Scientist: The target is a bacterial C_GCAxxG_C_C family protein: MDAKKAVKRHLMRGSCCSEALIRFGLELLQEDEDERLTSAASALCNGMFSGGVCGGLTGGCLLLGMVDRSAAPELCQEFCEWFEVTFASQYASIHCRDILGEDPWNKIERCQPMIMEIADKCQELLVEHGLIEEVEG

The starting binder is a nanobody, numbered sequentially along its chain: QVQLQESGGGLVQAGGSLRLSCKASGISEIFALMTWYRQAPGKERELVALIFSDGSTYTVDSVKGRFTISRDNVQNTVYLEMNNLKPEDTAVYYCNAQGKNLYLDYWGQGTQVTVSS

Structure prediction before any mutation:
Amino acid sequence: MDAKKAVKRHLMRGSCCSEALIRFGLELLQEDEDERLTSAASALCNGMFSGGVCGGLTGGCLLLGMVDRSAAPELCQEFCEWFEVTFASQYASIHCRDILGEDPWNKIERCQPMIMEIADKCQELLVEHGLIEEVEG
Amino acid sequence: QVQLQESGGGLVQAGGSLRLSCKASGISEIFALMTWYRQAPGKERELVALIFSDGSTYTVDSVKGRFTISRDNVQNTVYLEMNNLKPEDTAVYYCNAQGKNLYLDYWGQGTQVTVSS
């Protein structure tokens, strides 16, 4: 499916970082809403609401793990390495506080595009590992 | 305790106007980002408009030209001026606010807007 468009829709509806990625994951798996799962995922948003580890990074790992627990260690290592090269080197950090900095505009200019790329990358990894089929969206 | 309270909703005829307010209490700092969402019965919540502390705004295309978001940083209040209201604008309108560090956000309880034809 068009992962970037799908996760952007969830962000625009008010879902936060990790929550939006899990809502995308449920949609990708063609599963119903799961309030307990999305509520639990939301606790990782905004670096656990404390500026800690990016909710896109932790949310991406949750997404990969919800698809296949036994594959999660390898998938998360690949995903985290990609995240480091793609974003963390640019912002010198994996922490929400450093990626956002002090400019609230960075929610739009940095975080939203990052979450969209993360959704796309997670879908790519899952397809490459044979864990999901390409779904026409 | 930070609290957001929406007000200004009600019943209005098509073509009419309403001004929604969202007042924050329990905090002395200016919110970095304030956002209006709405949710119609049986539909998913959707973004309407947002405003940053510097006055920059974004308004979705479906209400552009009819709705205007503004803020009063002294009173810690955000407004949504809604003109030329249509029945499809009928929804519960929610306010969301994010602090300077953008790690925490707060939601109001919502205010009902009903537009009769």
């Amino acid at each position: 499916m068009d992962a970037k468009k799908a996760v952007k829709r969830h962000l625009m509806r008010g879902s936060c970082c990790s929550e939006a990625l899990i809502r995308f994951g449920l949609e990708l798996l063609q599963e119903d809403e799961d309030e307990r799962l999305t509520s639990a995922a939301s606790a990782l948003c905004n670096g656990m609401f404390s500026g800690g580890v990016c909710g896109g990074l932790t949310g991406g790992c949750l997404l990969l793990g919800m698809v296949d627990r036994s594959a999660a260690p390898e998938l998360c290592q690949e995903f985290c390495e990609w995240f480091e090269v793609t974003f963390a080197s640019q912002y010198a950090s994996i922490h929400c506080r450093d990626i956002l900095g002090e400019d609230p505009w960075n929610k739009i200019e940095r975080c939203q595009p990052m979450i969209m790329e993360i959704a796309d990358k997670c879908q790519e990894l899952l397809v490459e590992h044979g864990l999901i089929e390409e779904v026409e969206g | 305790q930070v609290q957001l309270q929406e007000s200004g909703g009600g019943l209005v005829q098509a073509g009419g106007s309403l001004r929604l307010s969202c007042k924050a209490s329990g905090i002395s700092e200016i919110f970095a980002l304030m956002t209006w969402y709405r949710q119609a019965p049986g539909k998913e919540r959707e973004l309407v408009a947002l405003i940053f502390s510097d006055g920059s705004t974004y308004t979705v295309d479906s209400v552009k030209g009819r709705f205007t978001i503004s803020r009063d940083n002294v009173q810690n209040t955000v407004y949504l001026e809604m003109n030329n209201l249509k029945p499809e604008d009928t929804a519960v309108y929610y306010c969301n606010a994010q602090g300077k560090n953008l790690y925490l956000d707060y939601w109001g309880q919502g205010t009902q807007v009903t537009v009769s034809s």

Colleague: Every structure and effect here is predicted, and none comes from measurement.

Scientist: After A32S in CDR1, does the binder attach better than the starting design?

Colleague: No, it is predicted to attach about as before. Alanine and serine both rest against target P104, so either small side chain seems to fit. The starting design remains the reference, the best so far, on which each new variant is built.

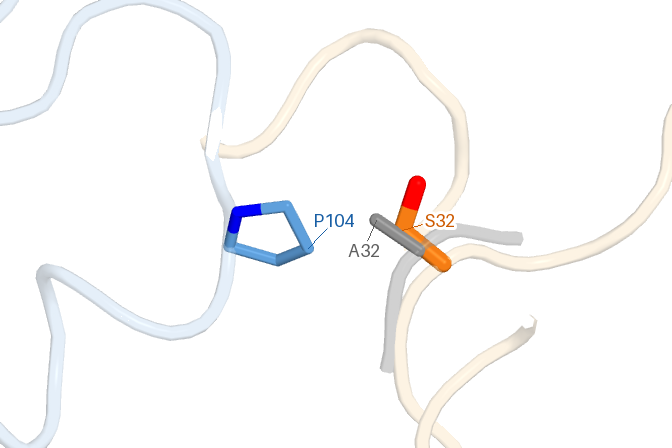
A32S beside target P104, with the old side chain gray, the new one orange and target residues blue. Throughout, dashed lines are the polar contacts of just the one model drawn; only those that persist from model to model count as bonds in the text.

Scientist: How does F52Y with Y103A compare with the reference?

Colleague: It probably underperforms. In the reference, binder F52 in CDR2 meets target P104 and W105, while binder Y103 in CDR3 nestles among target F49, S50, G51, C96, R97 and L100. The variant cannot be placed reliably, so its contacts are unknown, and neither edit can be blamed alone.

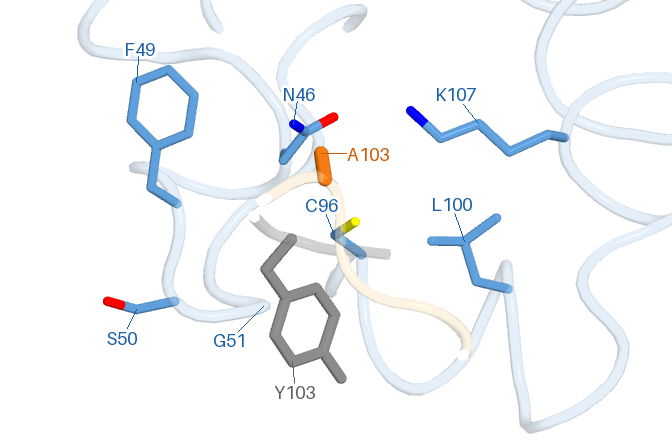
Y103A, with the variant laid onto the reference's pose, near target N46, F49, C96 and L100.

Scientist: Is it correct that Y58W outperforms the reference?

Colleague: No, predicted performance is on par. This CDR2 tyrosine only grazes target M12. Tryptophan makes fuller contact there, but binder L102 loses its contact with target K107, and the edit is not kept.

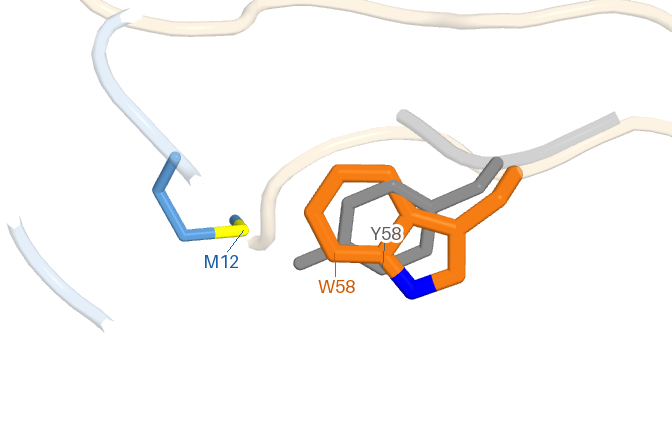
Y58W beside target M12.

Scientist: Does Q98E with G99H, both in CDR3, improve binding?

Colleague: Yes, in the prediction. Binder Q98 already lies against target K107, and the negatively charged glutamate adds a salt bridge to that lysine. Binder position 99 has no steady target contact before or after. Elsewhere, binder L102 trades packing against target K107 for a backbone hydrogen bond, binder F52 and Y103 gain packing with target I108 and N46 respectively, and binder L104 leaves target F49. The salt bridge is a plausible cause, but the edits are not separated. Both enter the reference.

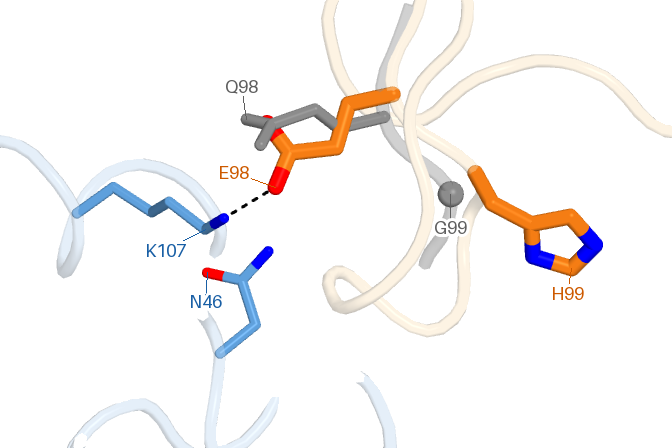
Q98E and G99H with target N46 and K107.

Scientist: Quick check on A32Y with Y103I: gain, loss or wash?

Colleague: A large predicted loss. Binder A32 ordinarily touches target P104, and Y103 fills the site around target F49 and C96. Extra bulk at the first or a missing ring at the second could hurt, but the modelled complex is too uncertain to say.

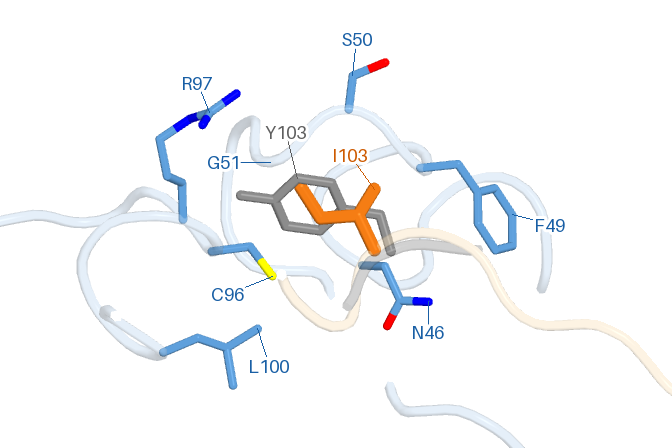
Y103I amid target N46, F49, C96 and R97.

Scientist: How does L33I affect recognition of the target?

Colleague: Predicted recognition improves. This CDR1 leucine has no lasting target contact, whereas isoleucine reaches target P104. Branching nearer the backbone may put its nonpolar surface where the proline ring can meet it. The reference now includes L33I.

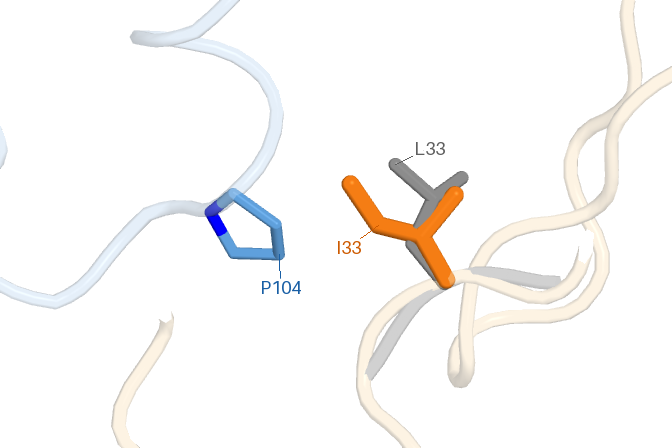
L33I beside target P104.

Scientist: Does the binder attach better after F52T?

Colleague: No, it is expected to attach less well. Phenylalanine spans target P104, W105 and I108, while threonine keeps only W105. The small, polar side chain probably covers too little of this hydrophobic patch.

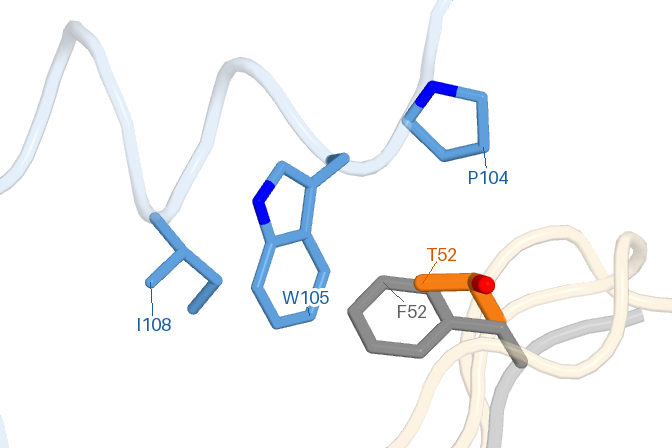
F52T with target P104, W105 and I108.

Scientist: Evaluate Y103A with D105L against the reference.

Colleague: It probably underperforms by a wide margin. Alanine removes the ring from a residue contacting target N46, F49, S50, G51, C96 and R97, while binder D105 in CDR3 has no regular partner on the target. That suggests the tyrosine matters, though the edits are paired and no dependable binding arrangement emerges.

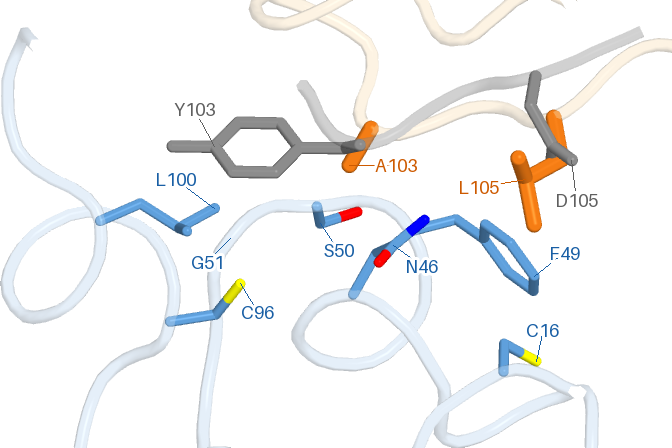
Y103A and D105L with target C16, N46, F49 and C96.

Scientist: Is it fair to say Y58F outperforms the reference?

Colleague: No, computed performance is level. Removing the hydroxyl gives up only a glancing contact with target M12, which apparently contributes little. The reference stays.

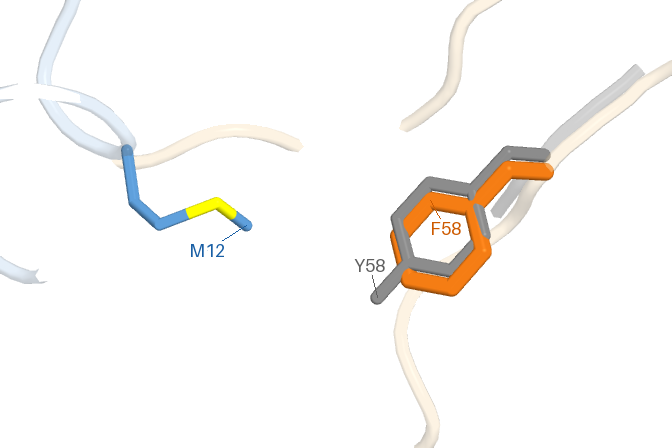
Y58F near target M12.

Scientist: Does F52Y alone improve binding?

Colleague: No, it makes predicted binding far worse. Tyrosine still meets target P104 and W105 but loses I108, and binder A32 comes away from target P104. The added hydroxyl may fit poorly on this nonpolar surface and disturb the neighbouring packing.

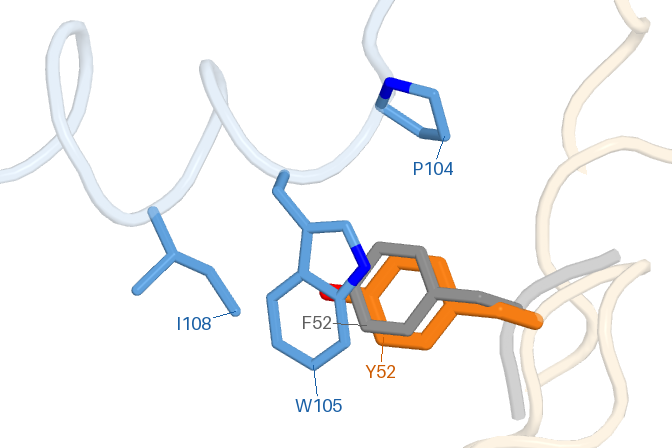
F52Y with target P104, W105 and I108.

Scientist: A32Y with Y103I again, now with I33 present: gain, loss or wash?

Colleague: A large loss in the prediction. Binder Y32 retains contact with target P104. Binder I103 keeps the backbone hydrogen bond to target N46 and the contacts with N46, F49, S50 and G51, but falls short of C96 and R97. That shorter reach could explain the loss, although A32Y may contribute.

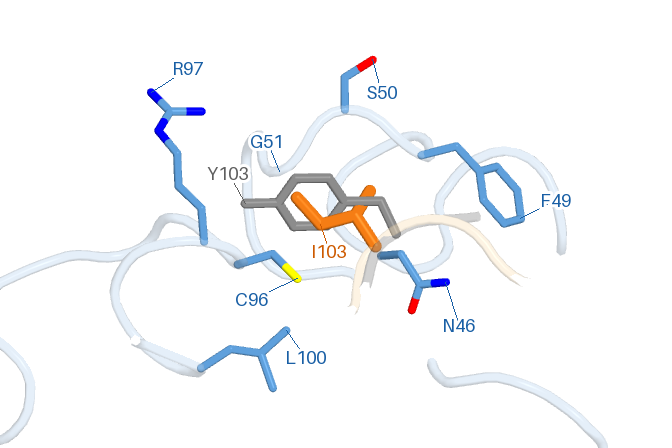
Y103I with target F49, S50, G51, C96 and R97.

Scientist: What does S56M with Y103A do to recognition?

Colleague: Modelled recognition suffers badly. In the reference, binder S56 in CDR2 touches target W105, and binder Y103 links the target's F49 loop to its C96 helix. The variant's placement is unresolved. Every variant so far that replaces Y103 fares worse, which implicates it, but each carries a second edit.

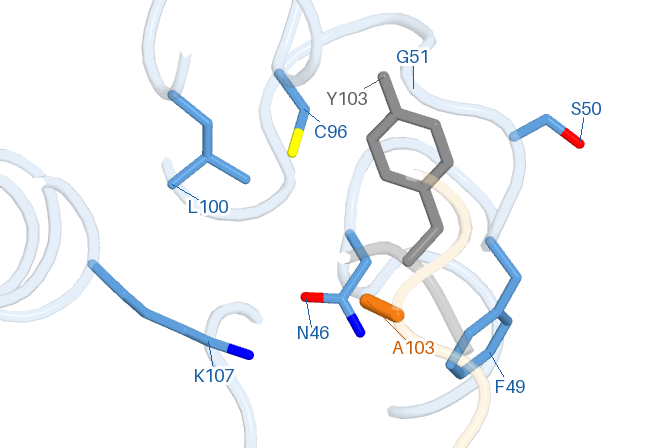
Y103A near target N46, F49, C96 and K107.

Scientist: After Y58L, does the binder attach better?

Colleague: Yes, it is predicted to attach better. Where tyrosine skims target M12, leucine settles against target W105 and I108. Since neither tryptophan nor phenylalanine helps, the advantage seems to come from a branched aliphatic shape that fits this patch. Y58L joins the reference.

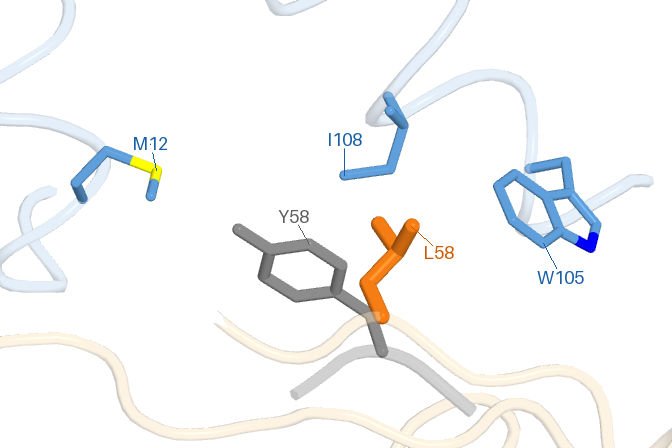
Y58L with target M12, W105 and I108.

Scientist: How does F52T compare with this updated reference?

Colleague: It probably underperforms. Phenylalanine contacts target P104 and W105 here, and threonine again keeps only W105. Having binder L58 on the same patch apparently does not make up for the ring.

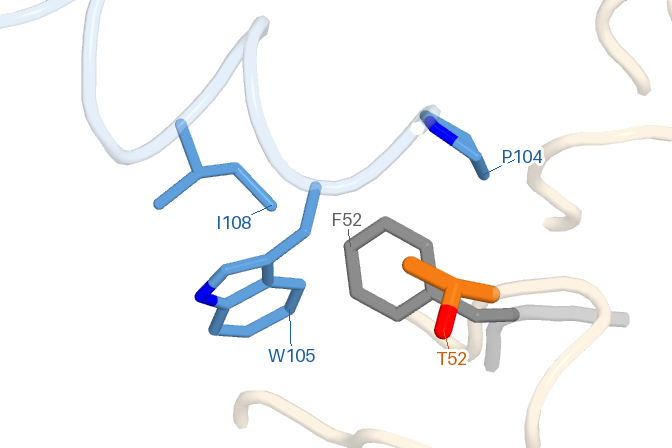
F52T beside target P104, W105 and I108.

Scientist: Is it correct that F31I in CDR1 outperforms the reference?

Colleague: No, it is predicted to underperform. Neither side chain consistently touches the target, so direct contacts don't explain this. Binder L104, which meets target F49 in the current reference, loses that contact, hinting at an indirect effect on loop shape.

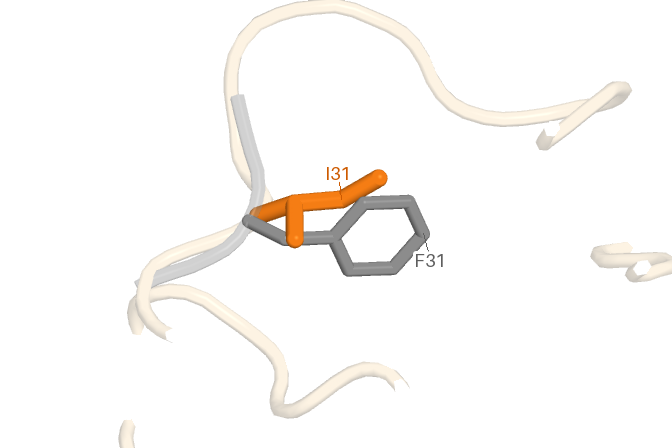
F31I, with no target residue close enough to be drawn.

Scientist: Does K100H in CDR3 improve binding?

Colleague: No, the computed effect is roughly neutral. Neither lysine nor histidine engages the target steadily, so there seems little to gain or lose. The reference keeps lysine.

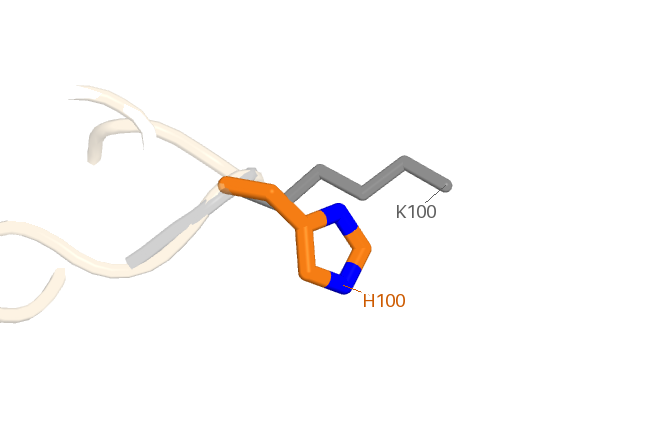
K100H, with no target residue near enough to show.

Scientist: And A32S with D54G: gain, loss or wash?

Colleague: A predicted loss. Binder position 32 goes from resting on target P104 to merely brushing it, and position 54 in CDR2 loses a faint contact with target W105. A32S alone is about neutral in the starting design, so glycine may be loosening the loop, but the different background leaves the cause open.

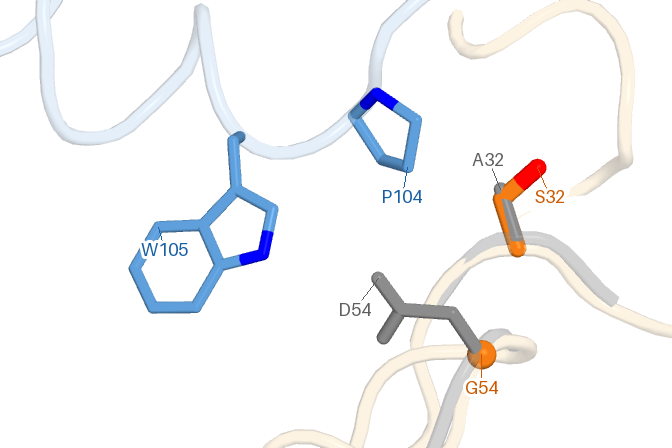
A32S and D54G with target P104 and W105.

Scientist: Which design comes out best overall?

Colleague: The one carrying L33I, Y58L, Q98E and G99H, which has a confidently modelled interface and is predicted to bind far better than the start: QVQLQESGGGLVQAGGSLRLSCKASGISEIFAIMTWYRQAPGKERELVALIFSDGSTLTVDSVKGRFTISRDNVQNTVYLEMNNLKPEDTAVYYCNAEHKNLYLDYWGQGTQVTVSS

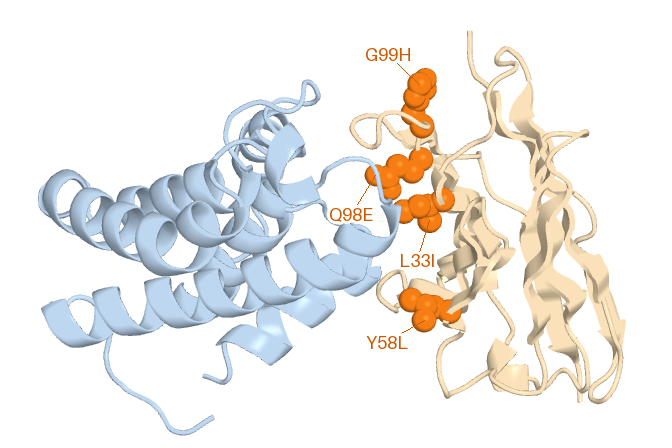
The whole final complex, with the target pale blue, the binder pale orange and side chains that differ from the start as orange spheres.

Scientist: So what does this target want from a binder?

Colleague: The predictions favor closely fitted nonpolar side chains over target P104, W105 and I108: isoleucine at binder position 33, phenylalanine at 52 and leucine at 58. Beside them, a small alanine suits position 32, and binder S56 hydrogen-bonds to target W105.

In CDR3, they favor tyrosine at 103, reaching from target N46 and F49 to C96 and R97, and glutamate at 98, introduced together with H99, opposite target K107. Binder framework residues Y37, E44, R45 and L47 also contact target M12 through G14, though no variant probes them.

The predictions argue against threonine or even tyrosine at binder position 52, and against replacing Y103 with smaller side chains, although that evidence comes from paired edits. They also favor keeping binder F31, which seems to matter without steadily touching the target.